# Side-chain replacements in a minibinder against a 4Fe-4S dicluster protein

The target is a 4Fe-4S dicluster domain-containing protein from Balneolaceae, or possibly one domain of it.

Target sequence: MALLITDDCINCGYCLVECPNQAIYEPDMEWSLAEGTRLKGRVMVGEGREINAKKFHPPLSKQYHFIVPEKCSECKGAYDMPQCAEVCPNPESLRTGRHSEKIIGLLLKQFHMNPDVNE

Starting binder sequence: QKPYSEEEINEIVERMLARMLRVMARLARRGRFAKLAKSKRGKRVLKRFQAFLEILSNSGSREDAKEYMRNLILRFLRKKEKSR

Computed backbone of the complex, before any changes:
């Protein structure tokens, strides 16, 4: 299940640092697939969409840290639980998103982004 | 939604302090997270945390640092209450 940062976020930035795929960004920052991953070139991101890994995209929030869903594996294949949840000072700031993802898909996503993360 | 109780705020402050050293160590640690710390993005993040840490170290005591953090959190959460 993809994680979502809520408006209870206090913008401390702890989650950004702990994310193994650099999926979490400061408010109002552009993002790319390539930042923090081994992704290169054109990457399939689901539903037939293909995007260039180095292309930057508009922020998903201007007010809070945000999680880029295409970069979030829910830490499957790397850690026992999401590292952002482990360090977030306010647990109300995180919840599961509306769309669930199958575990096999999350494992492949983690492998393609960062196969050597298993600490 | 619901206003935060004093106890909930104190718990958030305690978790921020307890987890700060873990986060700073991750930024400085050799390995895959070292790439974040050396990147333009990661250097910006590290600079923000170092400035925050300097403010806390100049607070004089752990209790002063807690009060500083509490005031920061309350200002942010108070803004949400006013947006209703």
């Amino acid at each position: 299940m993809a994680l979502l940062i809520t408006d209870d976020c206090i913008n401390c930035g702890y989650c950004l640092v702990e994310c193994p795929n650099q999926a979490i960004y400061e408010p109002d920052m552009e993002w790319s697939l390539a930042e923090g991953t081994r992704l290169k070139g054109r990457v399939m991101v689901g539903e037939g969409r293909e995007i260039n890994a180095k292309k930057f995209h508009p922020p998903l929030s201007k007010q809070y840290h945000f999680i880029v869903p295409e970069k979030c594996s829910e830490c499957k294949g790397a850690y026992d639980m999401p590292q952002c949840a482990e360090v977030c000072p306010n647990p109300e700031s995180l919840r599961t998103g509306r769309h669930s993802e199958k575990i096999i898909g999350l494992l492949l996503k983690q492998f393609h982004m960062n196969p050597d993360v298993n600490e | 939604q619901k206003p935060y109780s004093e106890e909930e705020i104190n718990e958030i402050v305690e978790r921020m302090l307890a987890r700060m050293l873990r986060v700073m160590a991750r930024l400085a640690r050799r390995g895959r997270f070292a790439k974040l710390a050396k990147s333009k993005r990661g250097k910006r993040v590290l600079k923000r945390f170092q400035a925050f840490l300097e403010i806390l170290s100049n607070s004089g005591s752990r209790e002063d640092a807690k009060e500083y953090m509490r005031n920061l959190i309350l200002r942010f959460l108070r803004k949400k209450e006013k947006s209703r």

Every structure and binding outcome here is a computed prediction, and none has been measured.

Step 1. With R32K, R62E and F76N, the binder is predicted to bind about as well as before. In helix 2, K32 loses the arginine's hydrogen bond to target Y79. In helix 4, N76 stays against target I10 and adds hydrogen bonds to its backbone and to N11, while position 62 remains off the interface. Gains and losses may cancel, and the starting design remains the parent sequence.

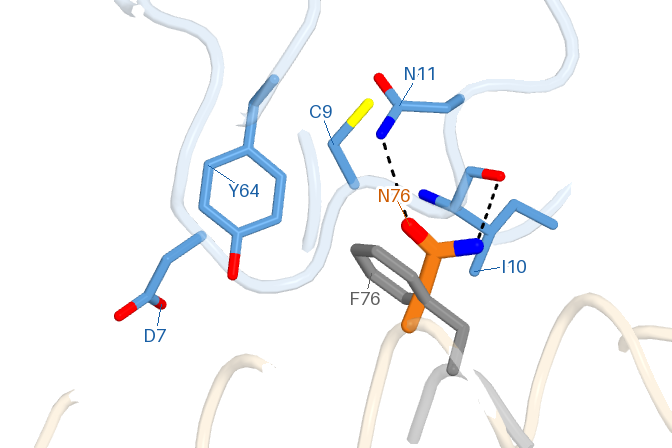
F76N near target I10 and N11, with the old side chain gray, the new one orange and target residues blue. The close-ups each come from a single predicted structure, whose polar contacts are dashed; some don't hold up in repeat predictions, and the text doesn't count them.

Step 2. S59T, in helix 3, is computed to be unfavorable. Neither serine nor threonine has a lasting contact with the target, so local contacts do not explain the result. Elsewhere, binder R22 loses its salt bridge to target E86. The replacement is dropped.

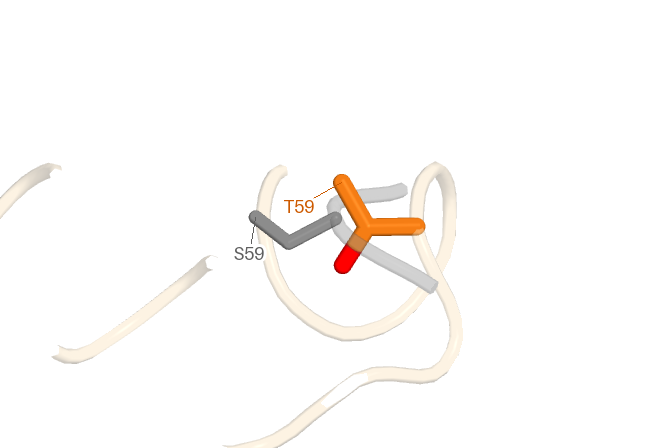
S59T, with no target residue close enough to be drawn.

Step 3. V23S makes the modelled interaction much weaker. Valine in helix 1 rests against target Y14, V17 and E18, whereas serine offers only a hydrogen bond to E18. A small polar group is probably a poor substitute for nonpolar surface here. Binder Y4 and I12 also lose contacts, and the parent sequence keeps valine.

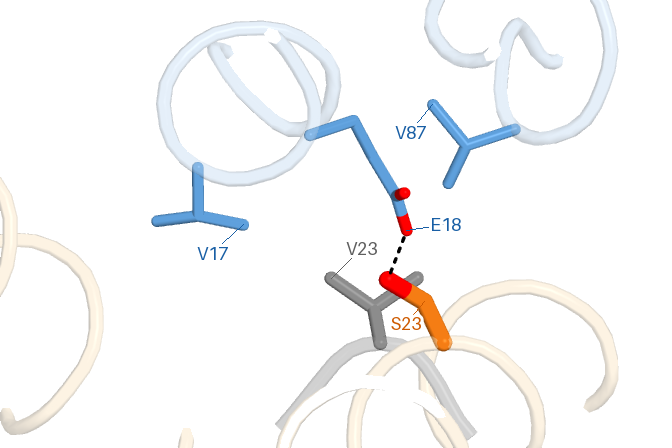
V23S near target V17, E18 and V87, with the old binder laid onto the new pose.

Step 4. The Y4F variant is predicted to bind better. Tyrosine in the N-terminal loop hydrogen-bonds to target D8 and N90; phenylalanine, lacking the hydroxyl, lies against D8 and I10 instead. Covering the nonpolar I10 may be worth more than hydrogen bonds that compete with water. Binder R30 also gains a salt bridge to target E18 and a hydrogen bond to Q83. Y4F enters the parent sequence.

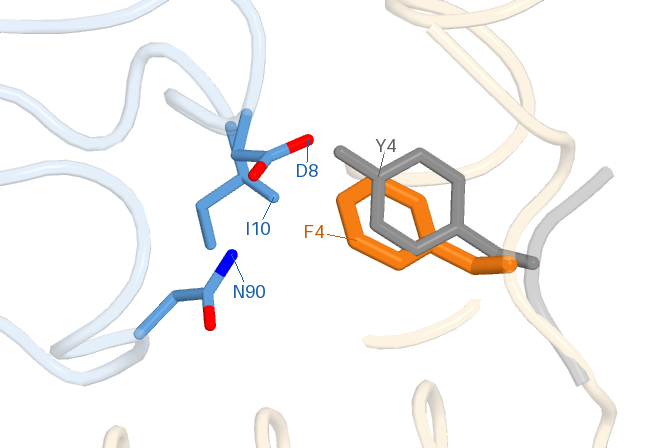
Y4F near target D8, I10 and N90, with the old binder laid onto the new pose.

Step 5. Together, R26W, R41N and R84N are computed to be strongly unfavorable. In helix 1, W26 contacts target V17 and E18 but gives up arginine's salt bridges to E18 and E86 and its hydrogen bond to Q83. In helix 3, N41 bonds to the target backbone at I24 and E26 but loses Q22. The terminal residue 84 loses only a faint contact with target Q63. Removing positive charge opposite an acidic surface is a plausible cause, though no replacement is isolated. None is kept.

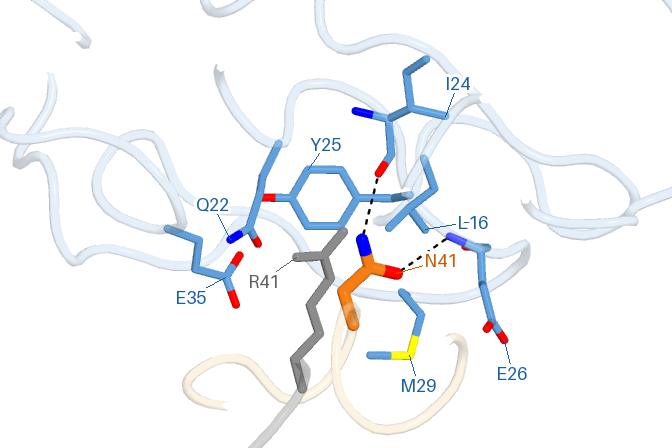
R41N near target Q22, I24, Y25 and E26.

Step 6. The binder carrying R15K, M20F and R48M is predicted to bind far worse. The model cannot place it reliably, so only the old contacts are known. In helix 1, R15 lies against target P89 and hydrogen-bonds to its backbone, and M20 grazes Y14; in helix 3, R48 pairs with target E26. Lysine may not reproduce arginine's bonding geometry, or phenylalanine may crowd the site, but these effects cannot be separated. The parent sequence stands.

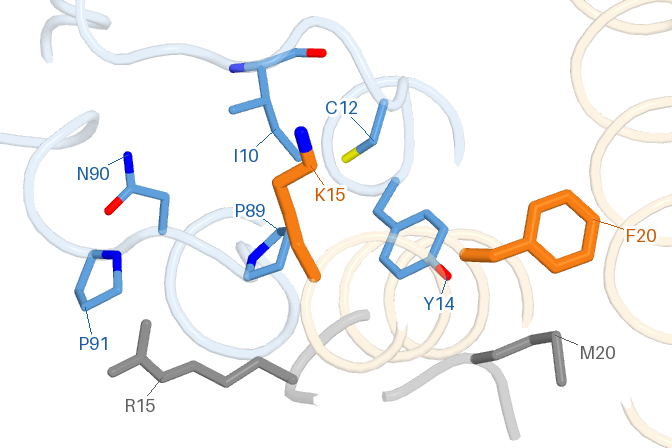
R15K and M20F near target Y14 and P89, with the variant laid onto the earlier design's pose.

Step 7. After R26L, R41I and S83L, the modelled interaction gets much weaker. No dependable arrangement of the complex emerges. Leucine and isoleucine cannot supply the side-chain bonds that R26 makes to target E18, E86 and Q83, or R41 to Q22 and I24. S83, in helix 4, only brushes target Q63. As in step 5, suspicion falls on losing the arginines, and the set is discarded.

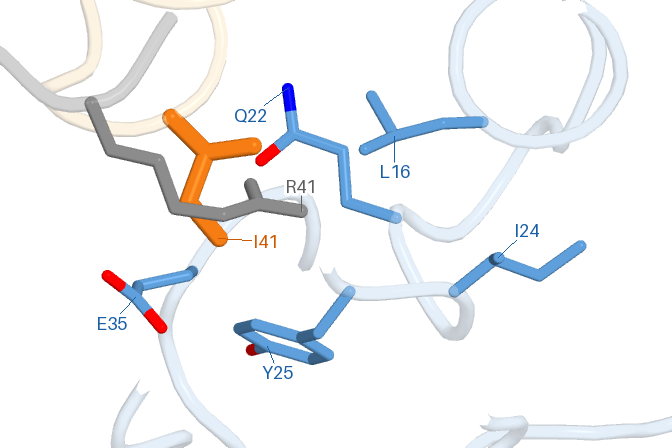
R41I near target Q22, I24 and Y25, with the variant laid onto the earlier design's pose.

Step 8. V23I is computed to be unfavorable. Isoleucine keeps valine's contacts with target Y14 and V87 and adds E18. However, binder R26 no longer lies against target E18, and R30 loses Y79 and Q83. In this setting the extra carbon may disturb neighbors along helix 1, so valine stays.

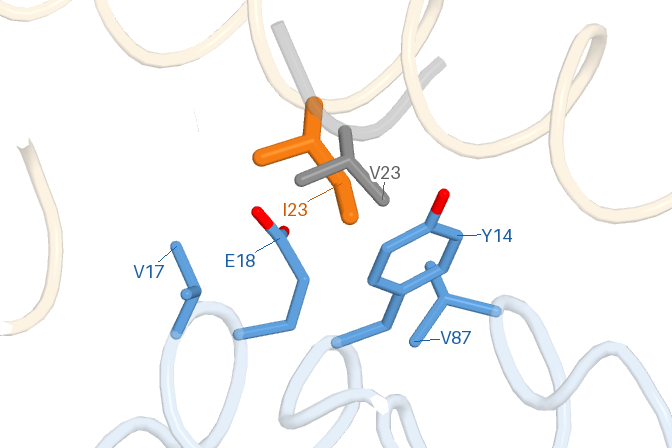
V23I near target Y14, V17, E18 and V87.

Step 9. With R19N, the binder is predicted to bind much worse. Arginine in helix 1 stretches across target Y14, V87 and C88, hydrogen-bonding to the C88 backbone. The shorter asparagine keeps Y14 and V87 and bonds to the V87 backbone instead. Lost reach may matter in this parent sequence, and binder F4, R26 and K35 also lose contacts. The replacement is not adopted.

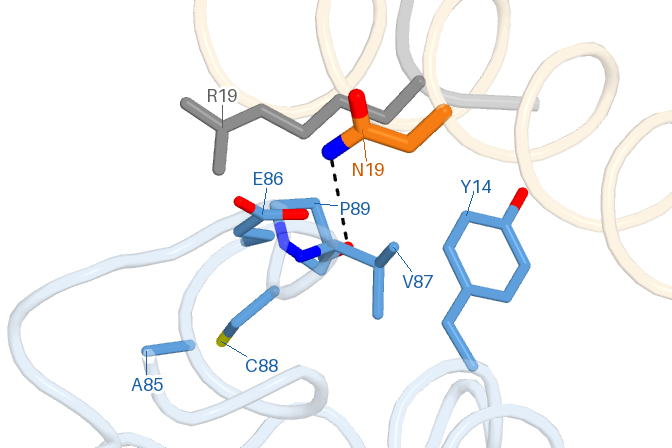
R19N near target Y14, V87 and C88.

Step 10. The modelled interaction is far weaker with R32E. Arginine in helix 2 hydrogen-bonds to target Y79 and the E18 backbone and rests against P20, while glutamate holds none of these. A carboxylate cannot donate such bonds and may be repelled by the acidic surface, which would fit the tolerance of lysine in step 1. R32 is retained.

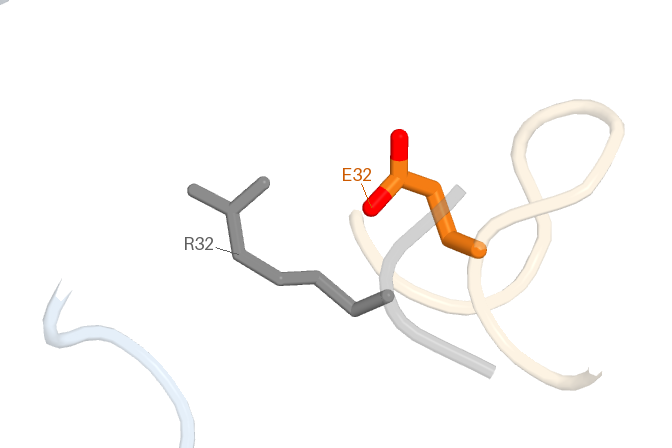
R32E, with the old binder laid onto the new pose and no target residue close enough to be drawn.

Step 11. The combination M20Y, R30M and F52Y is computed to be highly unfavorable. The binder's position becomes uncertain. In the parent sequence, R30 in helix 1 forms salt bridges with target E18 and E119 and contacts Y79 and Q83, while M20 and F52 (helix 3) lie at the fringe of target Y14. Methionine cannot replace the ionic bonds, and the tyrosines add polar bulk; either could be responsible. All are dropped.

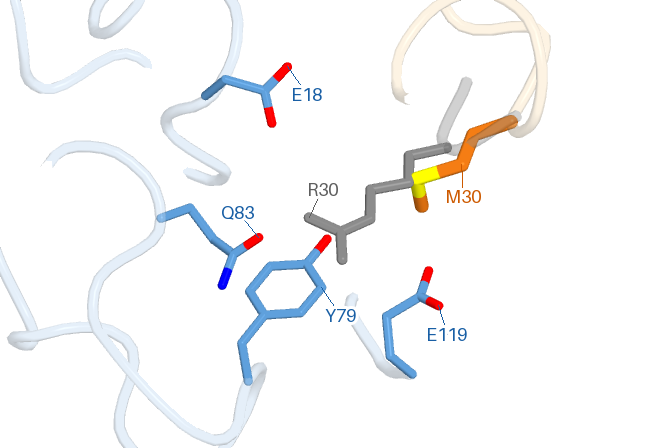
R30M near target E18, Y79, Q83 and E119, with the variant laid onto the earlier design's pose.

Step 12. R32A, L36F and F49Q give a binder predicted to bind far worse. Its placement is too uncertain to read new contacts. Alanine removes the hydrogen-bonding group of R32, phenylalanine enlarges a helix 2 residue that sits against target V17 and Q22, and glutamine replaces a helix 3 ring that meets Y14. Any of these could contribute, and the parent sequence is unchanged.

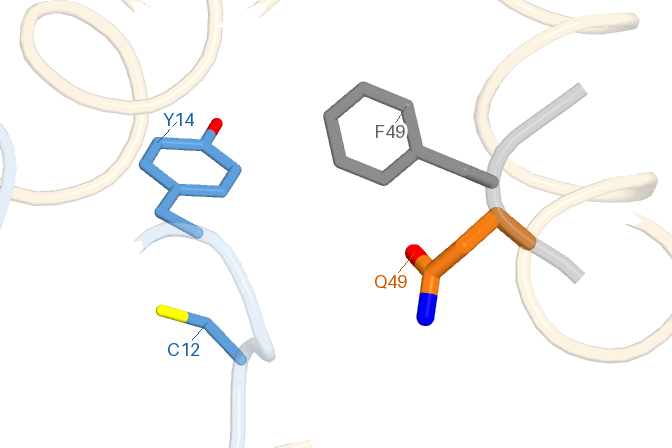
F49Q near target C12 and Y14, with the variant laid onto the earlier design's pose.

Step 13. R41K greatly weakens the modelled interaction. Lysine stays against target Y25, reaches M29 and forms a salt bridge with E35, but loses the hydrogen bonds to Q22 and the I24 backbone. Binder R26 and R30 lose salt bridges too. Since the charge is conserved, arginine's broad guanidinium group probably matters, consistent with steps 5 and 7. R41 stays.

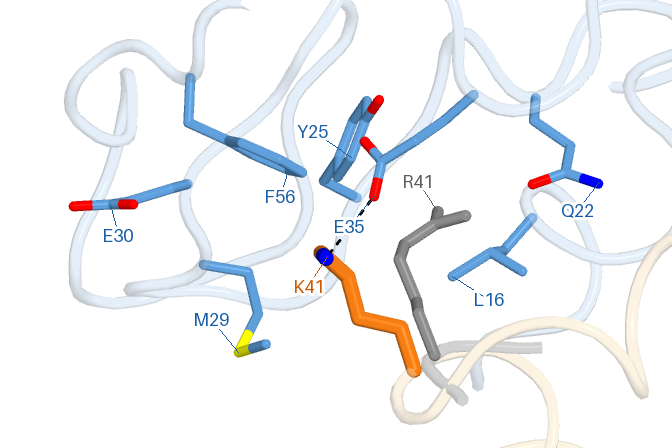
R41K near target Q22, Y25, M29 and E35.

Step 14. Replacements R19S, M20K and K35Y are computed to be very unfavorable. Like asparagine in step 9, S19 loses target C88 and bonds to the V87 backbone. K20 puts a charge at the edge of target Y14. In helix 2, Y35 gives up hydrogen bonds to target N114 and the backbone of P20 and G36, and merely skims the surface. The cost may be shared, and nothing is carried forward.

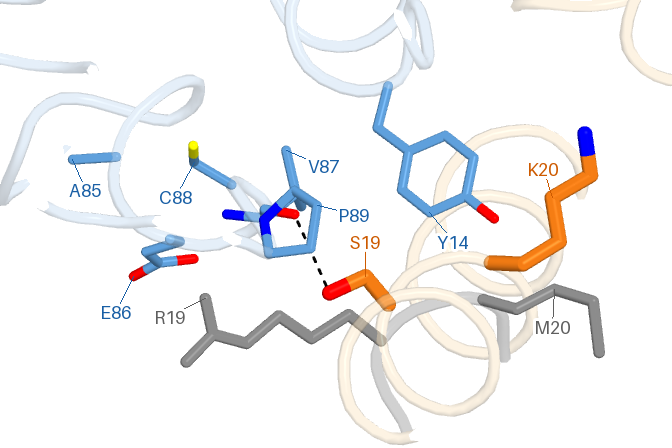
R19S and M20K near target Y14, V87 and C88.

Step 15. With R19A, R22N and L27K, all in helix 1, the binder is predicted to bind much worse. The model settles on no trustworthy complex. Alanine has neither reach nor a side-chain donor for the target backbone at C88, asparagine shortens the residue that bonds to the E86 backbone, and lysine brings charge beside the nonpolar V17. Their separate effects are unknown, and the parent sequence is kept.

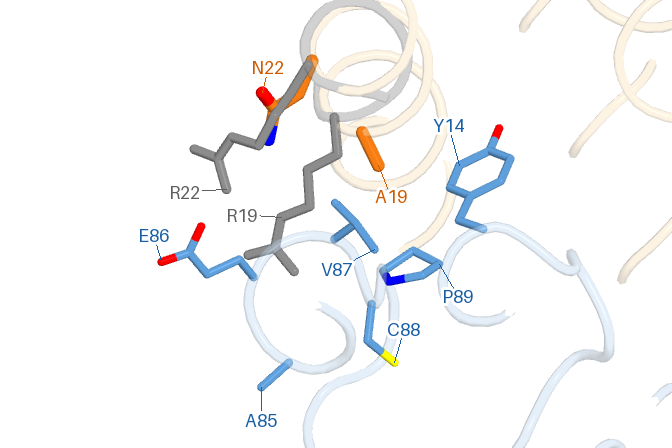
R19A and R22N near target Y14, E86, V87 and C88.

Step 16. The modelled interaction gets stronger with V23I, G42Y and R48M. I23 extends valine's contacts to target V17 and E18. In helix 3, Y42 covers target L16 and V17, where glycine had no contact, and M48 trades a salt bridge with E26 for contact with C12 and Y14. Broader nonpolar coverage is a likely explanation. Because V23I alone was unfavorable in step 8, the gain seems to require one or both helix 3 replacements. All three join the parent sequence.

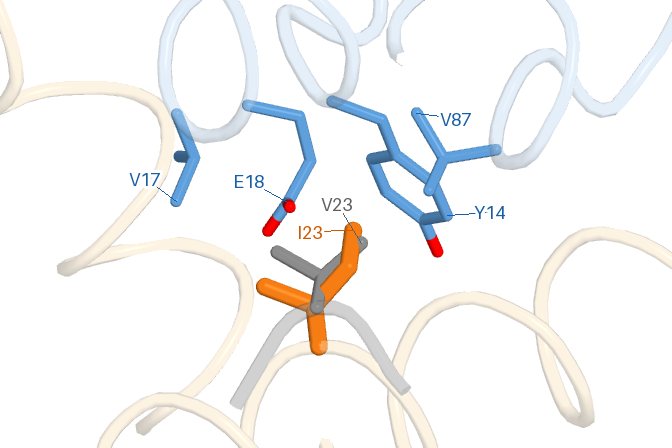
V23I near target Y14, V17, E18 and V87.

Step 17. L27V, R30M and M69Y are together computed to be strongly unfavorable. No reliable binding geometry is found. Valine shortens the side chain that meets target V17, methionine removes the salt bridge to E119, and tyrosine enlarges a helix 4 residue just within reach of Y14. R30M also appears in step 11, which suggests the charge matters without proving it. The set is dropped.

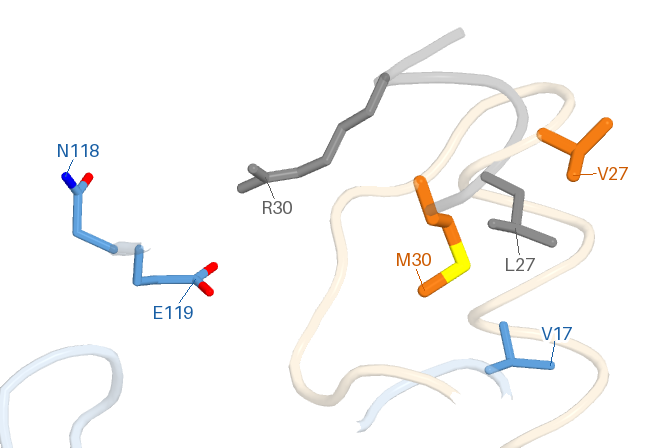
L27V and R30M near target V17 and E119, with the variant laid onto the earlier design's pose.

Step 18. The binder with R19N, R22L and I73V is predicted to bind better. N19 keeps target Y14 and V87 and moves its backbone hydrogen bond from E86 to V87. L22 lightly meets target E86 and V87, and V73 in helix 4 remains marginal to I10. Elsewhere, binder R30 regains target E18 and Y79, and I12 shifts from P89 to I10. These contacts do not fully explain the contrast with step 9. Here R19 had already lost target C88, so shortening it may cost less, or the accompanying replacements may compensate. All three are kept.

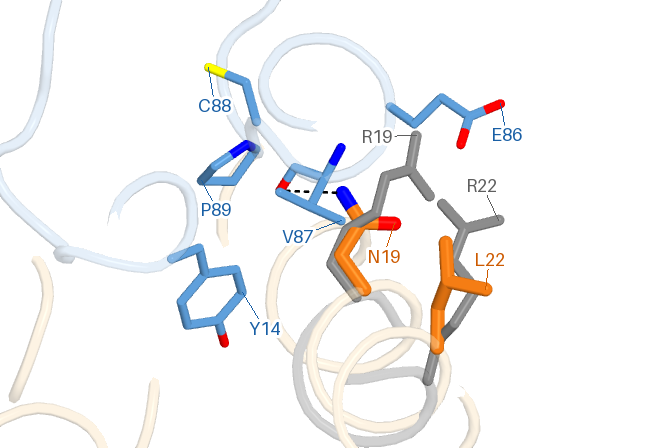
R19N and R22L near target Y14, E86 and V87.

The best design overall comes from step 18 and carries Y4F, R19N, R22L, V23I, G42Y, R48M and I73V. It is predicted to bind far better than the starting binder, with a confidently modelled interface.

Final binder sequence: QKPFSEEEINEIVERMLANMLLIMARLARRGRFAKLAKSKRYKRVLKMFQAFLEILSNSGSREDAKEYMRNLVLRFLRKKEKSR

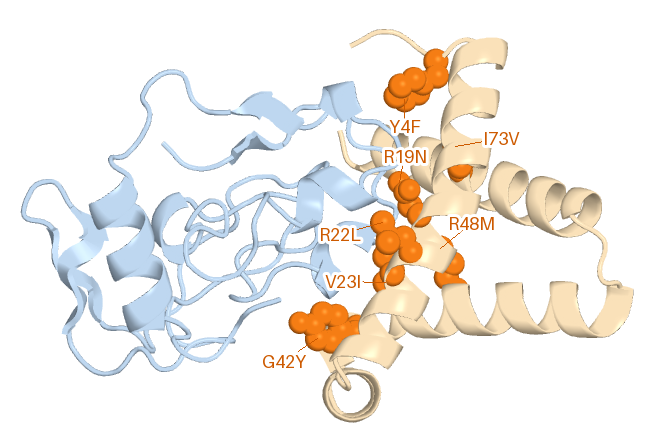
The final complex, with the target pale blue, the binder pale orange and side chains that differ from the start as orange spheres.

The predictions favor a nonpolar center on the binder. M16, M20, I23, M48 and F49 surround target Y14; I23, L27, Y42 and V45 cover V17; and F4, I12 and L77 meet I10. Phenylalanine is preferred to tyrosine at binder position 4, while the benefits of I23, Y42 and M48 appear only as a group.

Around that center, the predictions favor arginines. Binder R26 and R30 face the target's acidic E18, E86 and E119, while R15, R32 and R41 hydrogen-bond to its backbone. The evidence is most direct for R32 and R41, each tested alone. The changes to avoid are serine at binder position 23, negative charge at 32 and lysine at 41, and probably loss of charge at 26 or 30. The choices of asparagine at 19 and isoleucine at 23 depend on context: each is computed to be unfavorable alone, yet both belong to the best predicted design.